Side-chain replacements in a nanobody against archaeal elongation factor 1-beta

Target, elongation factor 1-beta from Archaea: MGQVLLTFEIMPNGLEVDLDTMRKGVETKISGFCKIEQVEIKPIAFGLKALMMNIVVEDEEGMMDRVEAEIGSVEGVQSARVFALNKI

Starting nanobody, numbered sequentially along the chain: QVQLQESGGGVVGPGGSLRLACAFSGRVSDIYGRAWFRQTPGEERDFVAAIYEEYGLISYGDFVEGRFTITRDNAKNTVNLQMNFLKPEDTADYYCAAHVQVRPYTSYDYWGQGTQVTVSS

The two are predicted to dock like this:
Amino acid sequence: MGQVLLTFEIMPNGLEVDLDTMRKGVETKISGFCKIEQVEIKPIAFGLKALMMNIVVEDEEGMMDRVEAEIGSVEGVQSARVFALNKI
Amino acid sequence: QVQLQESGGGVVGPGGSLRLACAFSGRVSDIYGRAWFRQTPGEERDFVAAIYEEYGLISYGDFVEGRFTITRDNAKNTVNLQMNFLKPEDTADYYCAAHVQVRPYTSYDYWGQGTQVTVSS
Repeated sequence: MGQVLLTFEIMPNGLEVDLDTMRKGVETKISGFCKIEQVEIKPIAFGLKALMMNIVVEDEEGMMDRVEAEIGSVEGVQSARVFALNKI
Repeated sequence: QVQLQESGGGVVGPGGSLRLACAFSGRVSDIYGRAWFRQTPGEERDFVAAIYEEYGLISYGDFVEGRFTITRDNAKNTVNLQMNFLKPEDTADYYCAAHVQVRPYTSYDYWGQGTQVTVSS
């Protein structure tokens, strides 16, 4: 079984969300079954920013949906979606 | 290109209400966010409210405290700011803005000319 590099775009609920706190919440939620390679901040508009997170997971059926659900459950997260997918 | 025109500013007593409108024209399909800002002389612009339609997100500045509501009218290509319970502190020039993304690597902000809101004590 191979591995997949997922790039997630994670949107906060609004400008008031502390992105560092949100990032730590995401990391805590998923680090048990994902390897987080890189985290960056992406400006969106009018001061709104998103987290861009590069995550390595096993290439298993339903794994991407599971990661999305776990990230989406974190306090302060409005949405999480796969921005890019690369097999490695 | 996107053009923006504000309307609805004026003078009101404390506790009063005003409704601002911003009409968008031109290449409106490239707009990724629509917002209101305000500015008093000698200060930087303050964020008031924004709609990020692609993300299903509406955001307000802390000072709004539930008193303002931003809405979009797709039929008229307008965004409105309903301002209730106005305070003297809300006196400012109110500007609408559009965030346009042209390519994955470039974006532009377009601004209206502003509309004055005055809340006299």

All structures and binding outcomes described here were computed predictions, and none was measured.

1. The mutant with Y52R in CDR2 and D109P in CDR3 was predicted to bind less avidly than the starting nanobody, which remained the working design. Binder Tyr52 had lain against target Ala45 and Leu48 and hydrogen-bonded to the Ala45 backbone, whereas binder Asp109 only grazed target Phe46. The mutant could not be placed reliably on the target. Arginine may have suited this nonpolar patch poorly, but proline could also have distorted CDR3.

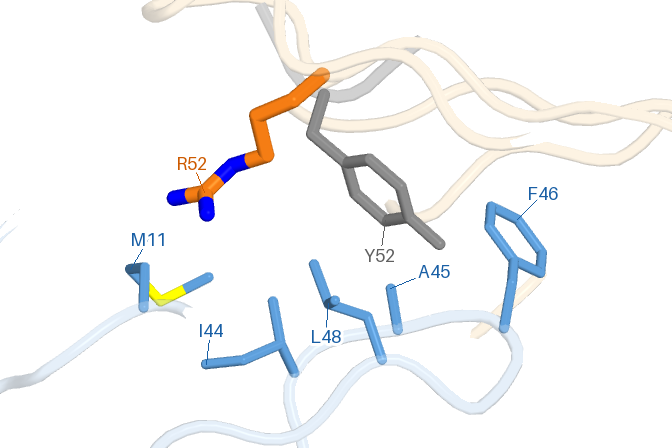
Y52R is laid onto the earlier pose near target Ala45, Phe46 and Leu48, with the old side chain in gray, the new one in orange and target residues in blue. Only one of the repeated predictions is pictured each time, with dashes for its possible hydrogen bonds; only those that persist from model to model count as bonds in the text.

2. The CDR3 replacement H99M gave a weaker predicted hit than the working design. Binder His99 had rested on target Ala45 and Phe46 and formed a hydrogen bond to the backbone of target Ile44. No dependable pose emerged with methionine, suggesting that a flexible, nonpolar chain was a poor substitute for the compact, polar ring.

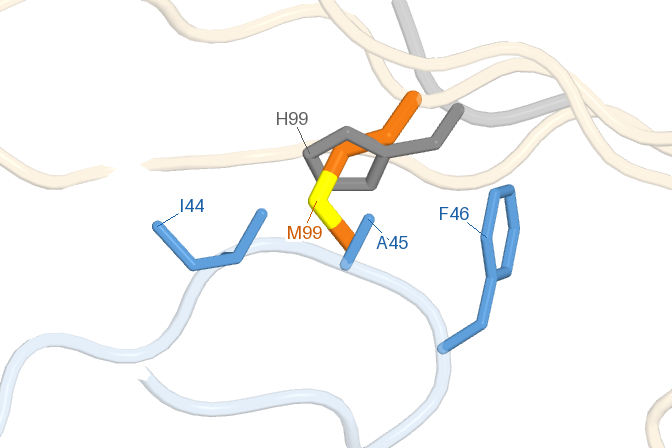
H99M is shown beside target Ile44, Ala45 and Phe46.

3. The mutant with A50S and L57R, both in CDR2, was expected to show weaker binding than the working design. Binder Ala50 had made only glancing contact with target Phe46, while binder Leu57 had packed against target Asn13 and Leu48. The new binding mode was uncertain. Putting a charge beside target Leu48 was a plausible cost, although the serine could have contributed.

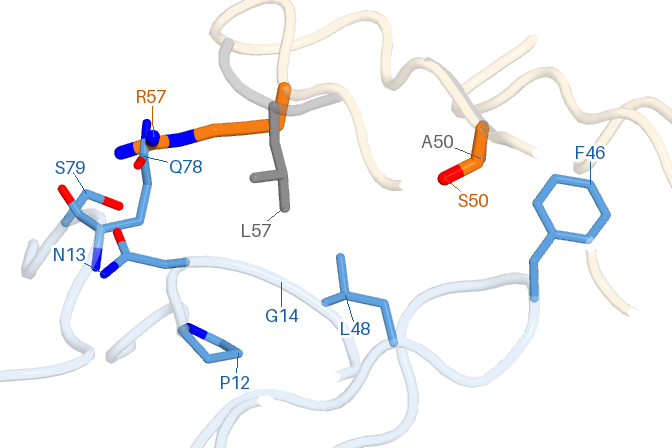
L57R and A50S are laid onto the earlier pose near target Asn13, Phe46, Leu48 and Gln78.

4. With E54Y in CDR2 and H99Y in CDR3, the nanobody was predicted to bind less avidly than the working design. Binder Glu54 had scarcely reached target Arg81, whereas binder His99 had sat against target Ile44, Ala45 and Phe46. A bulkier ring at position 99 might have crowded that segment, but with paired replacements and no trustworthy pose, the cause stayed open.

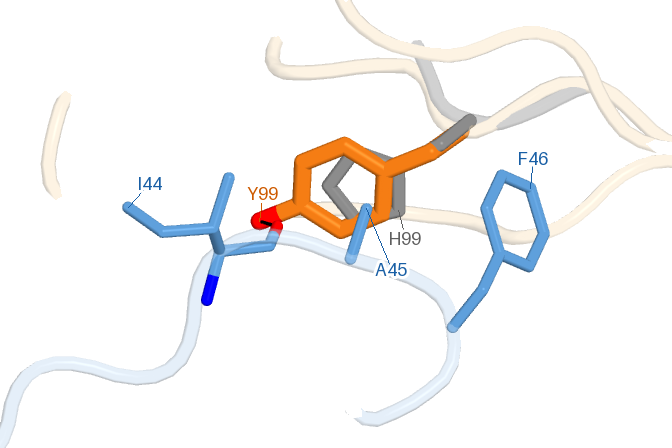
H99Y is shown with target Ile44, Ala45 and Phe46.

5. The CDR2 replacements G56N and L57I produced a stronger predicted hit than the working design, and both were carried forward. Binder Gly56 had only brushed target Gln78, but Asn56 hydrogen-bonded to it through the backbone. Binder Ile57 kept the leucine's contact with target Leu48 and exchanged target Asn13 for Met11 and Gln78. Nearby, binder Ser59 gained a hydrogen bond to the backbone of target Leu15. The beta-branched isoleucine may have fitted better, or losing a flexible glycine may have steadied the loop; neither replacement was tested alone.

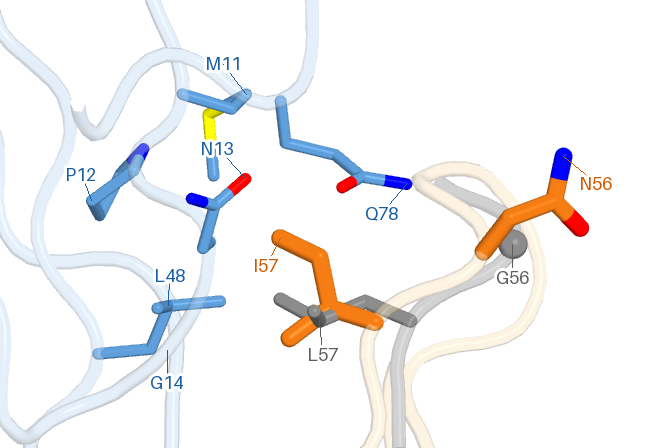
G56N and L57I are shown among target Met11, Asn13, Leu48 and Gln78.

6. The CDR2 mutant Y52W was expected to bind more strongly than the working design and took its place. Like the tyrosine, binder Trp52 lay against target Ala45 and Leu48 and hydrogen-bonded to the Ala45 backbone, but it also reached target Leu15 and Phe46. The larger indole probably covered more of this hydrophobic surface while still offering a hydrogen-bond donor.

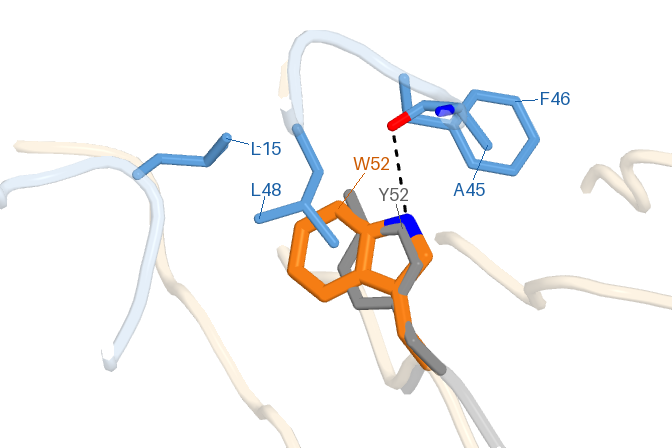
Y52W is shown with target Leu15, Ala45, Phe46 and Leu48.

7. The nanobody with Y55T in CDR2 was predicted to bind far less avidly than the working design. The ring of binder Tyr55 had rested on target Met11 and Ile44, and without it no convincing complex was found. Threonine was probably too short to span these nonpolar side chains.

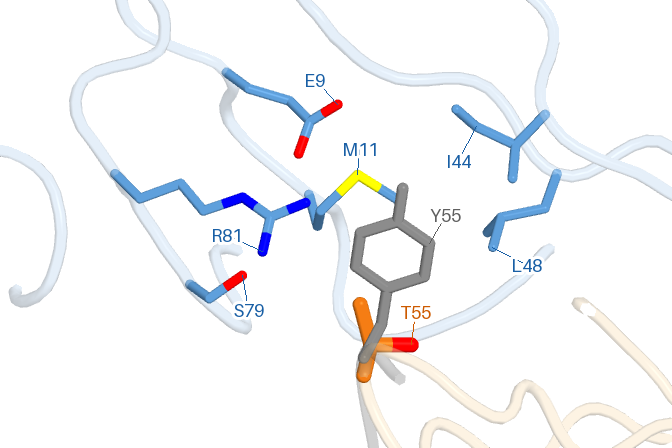
Y55T is laid onto the earlier pose near target Glu9, Met11, Ile44 and Arg81.

8. Combining E54P and S59I in CDR2 gave a much weaker predicted hit than the working design. By this stage binder Glu54 formed a salt bridge with target Arg81, and binder Ser59 both touched target Leu15 and hydrogen-bonded to its backbone. The mutant had no well-defined pose. Proline lacked the charge and isoleucine the hydroxyl, so either loss, or strain from proline in the loop, could have been responsible.

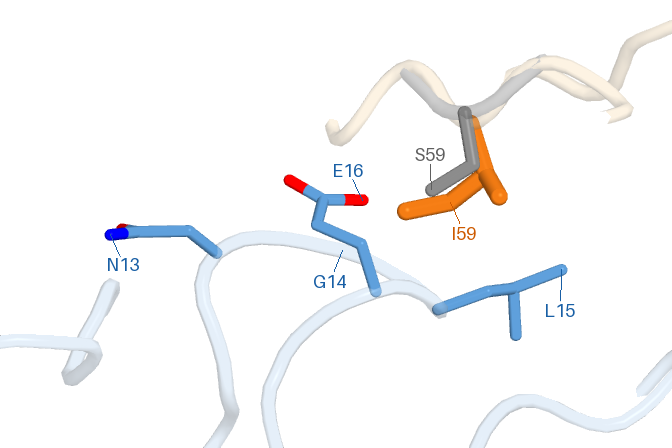
S59I is laid onto the earlier pose beside target Asn13, Gly14, Leu15 and Glu16.

9. The mutant with R34K in CDR1 and D109E in CDR3 was expected to bind on par with the working design and was not retained. Binder Lys34, like the arginine, only skimmed target Phe46. The longer binder Glu109 packed against that ring, which Asp109 had hardly reached. Both replacements preserved charge, and the added contact apparently counted for little.

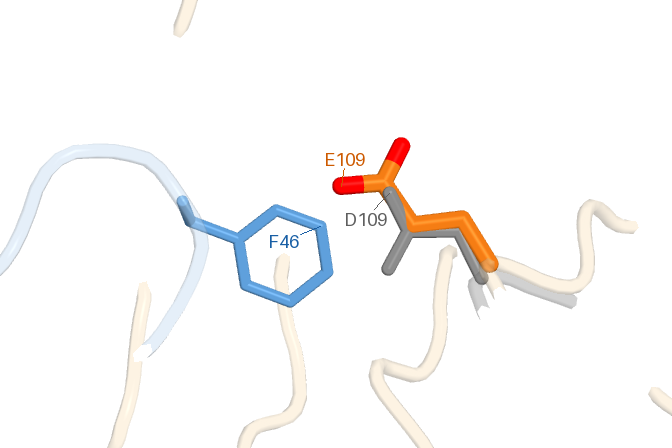
D109E is shown beside target Phe46.

10. With I57W in CDR2, the nanobody was predicted to bind far less avidly than the working design. Binder Ile57 had nestled among target Met11, Leu48 and Gln78, whereas the tryptophan mutant could not be positioned with any certainty. The site presumably had room for a branched aliphatic side chain but not for a broad, rigid indole.

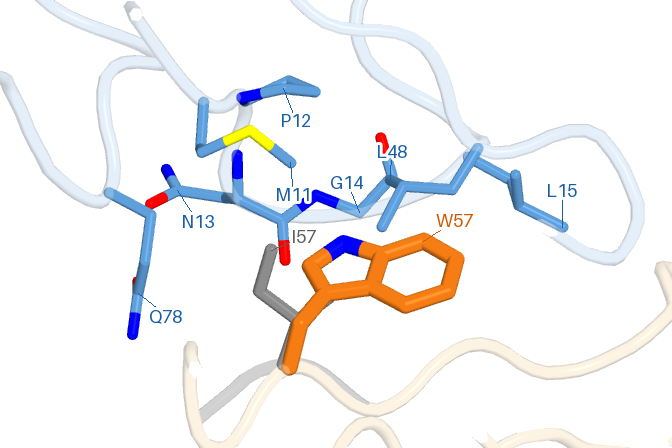
I57W is laid onto the earlier pose among target Met11, Leu15, Leu48 and Gln78.

11. The CDR2 pair E54F and I57V made a much weaker predicted hit than the working design. Phenylalanine could not reproduce the salt bridge from binder Glu54 to target Arg81, and valine offered less surface than binder Ile57 to target Met11, Leu48 and Gln78. No reliable complex was obtained, and lost charge pairing could not be distinguished from looser packing as the cause.

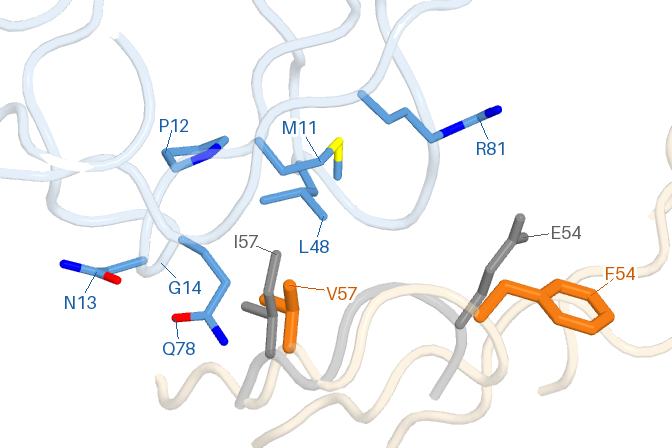
I57V and E54F are shown with target Met11, Leu48, Gln78 and Arg81.

12. The CDR2 mutant W52M was expected to show far weaker binding than the working design. Binder Trp52 had covered target Leu15, Ala45, Phe46 and Leu48 while hydrogen-bonding to the Ala45 backbone. Methionine left the pose unresolved. Since tyrosine had also served here, the position seemed to need an aromatic ring bearing a hydrogen-bond donor, beyond simple hydrophobicity.

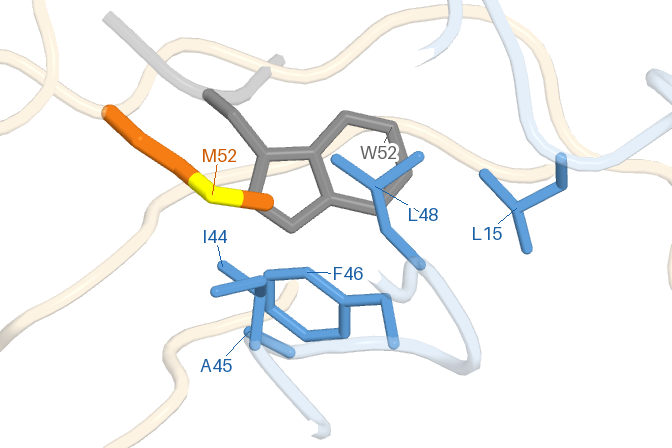
W52M is shown with target Leu15, Ala45, Phe46 and Leu48.

13. The nanobody with R34L in CDR1 was predicted to bind about as avidly as the working design, which stayed unchanged. Binder Arg34 and Leu34 each made only marginal contact with target Phe46. Together with the earlier lysine, this suggested that the interface depended little on the charge or exact shape of this side chain.

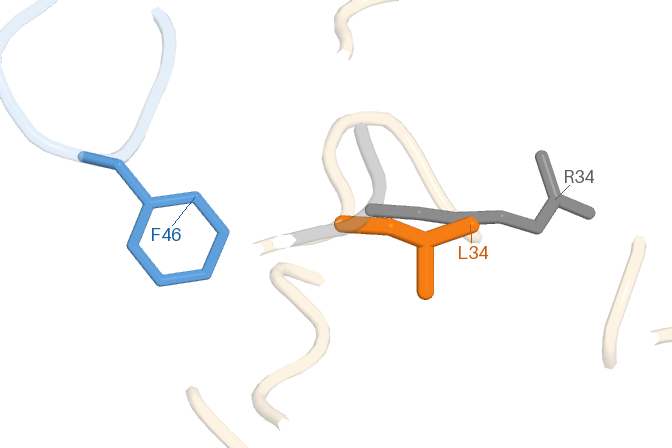
R34L is shown near target Phe46.

14. The CDR1 replacement S29L yielded a stronger predicted hit than the working design and was carried forward. Neither Ser29 nor Leu29 of the binder made a persistent contact with the target. Elsewhere, binder Tyr55 gained packing against target Glu9, binder Trp52 lost its packing against target Ala45, and binder His99 lost its hydrogen bond to the target Ile44 backbone. These shifts did not explain the improvement, although an indirect effect on loop conformation was possible.

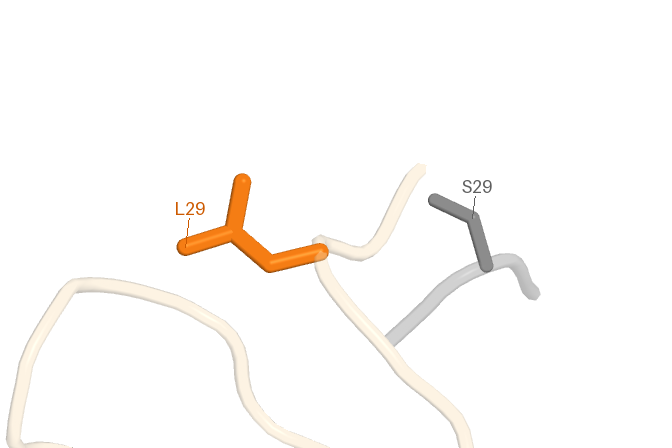
S29L is shown with the old binder laid onto the new pose and no target residue close enough to be drawn.

15. The CDR3 mutant D109T was expected to show binding on par with the working design and was not adopted. Binder Thr109 leaned on target Phe46, which the aspartate had merely grazed. As with glutamate, closer contact from this position brought no evident benefit, perhaps because other binder residues already surrounded the ring.

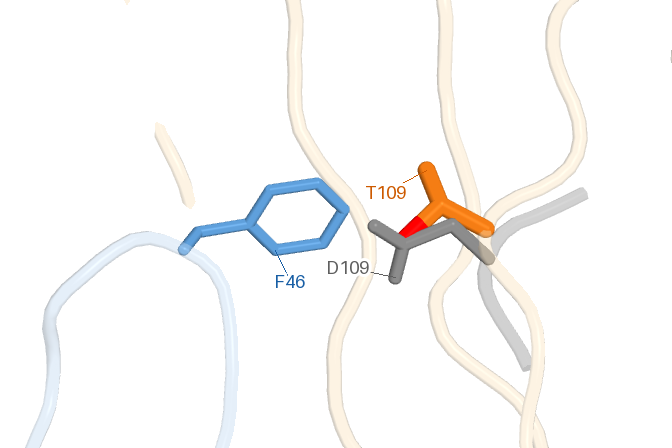
D109T is shown beside target Phe46.

16. With Y55R in CDR2, the nanobody was predicted to bind far less avidly than the working design. Binder Tyr55 had lain across target Glu9, Met11 and Ile44, with a backbone hydrogen bond to target Gln78. Although arginine might in principle have paired with Glu9, the mutant had no credible pose. The large losses with both short threonine and long arginine suggested that the aromatic face mattered more than reach.

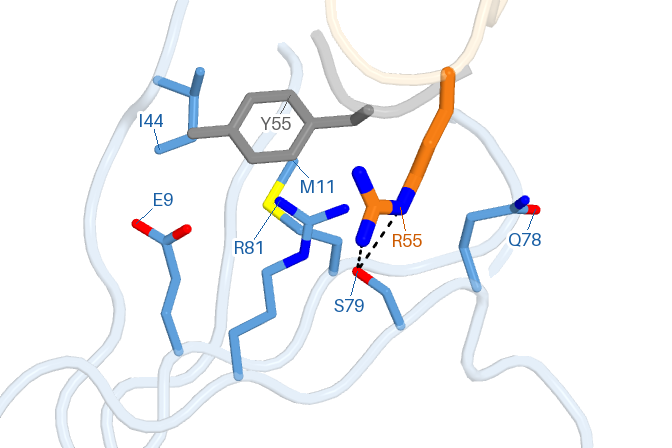
Y55R is shown among target Glu9, Met11, Ile44, Gln78 and Arg81.

The best design overall carried S29L, Y52W, G56N and L57I. Its interface was modelled with confidence, and it was predicted to bind far better than the starting nanobody.

Final sequence: QVQLQESGGGVVGPGGSLRLACAFSGRVLDIYGRAWFRQTPGEERDFVAAIWEEYNIISYGDFVEGRFTITRDNAKNTVNLQMNFLKPEDTADYYCAAHVQVRPYTSYDYWGQGTQVTVSS

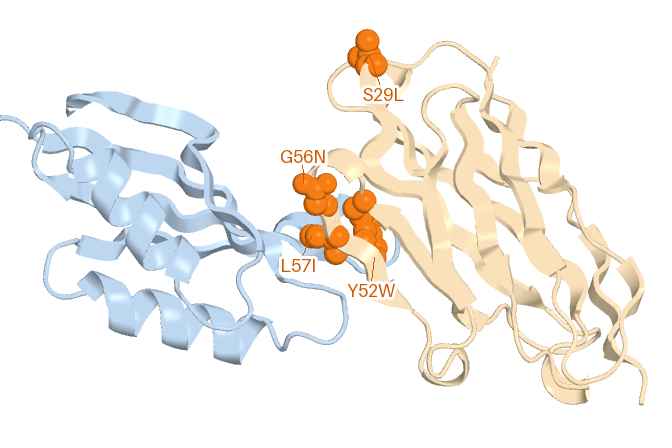
The whole final complex is shown with the target in pale blue, the binder in pale orange and the side chains changed by S29L, Y52W, G56N and L57I as orange spheres.

The predictions favored a binder whose CDR2 covered the nonpolar surface formed by target Met11, Leu15, Ile44, Ala45 and Leu48. Binder position 52 did best with tryptophan, a large aromatic able to hydrogen-bond to the target Ala45 backbone. Position 55 favored tyrosine over target Met11 and Ile44, and position 57 a medium-sized aliphatic side chain, best as isoleucine alongside Asn56. Polar contacts bordered this core, joining binder Glu54 to target Arg81, binder Asn56 to target Gln78, and binder Ser59 to the target Leu15 backbone, though their separate contributions were not established. Binder Ala35, Phe37, Ala97 and His99 surrounded target Phe46, while binder Phe47 met target Leu15. Away from the interface, leucine was favored at binder position 29 for reasons that remained unclear.

The predictions disfavored methionine at binder positions 52 and 99, threonine or arginine at 55, and tryptophan at 57. Paired replacements argued less firmly against arginine at 52 or 57, valine at 57, tyrosine at 99, and giving up Glu54 or Ser59. Lysine or leucine at binder position 34 and glutamate or threonine at 109 were tolerated but offered no predicted gain.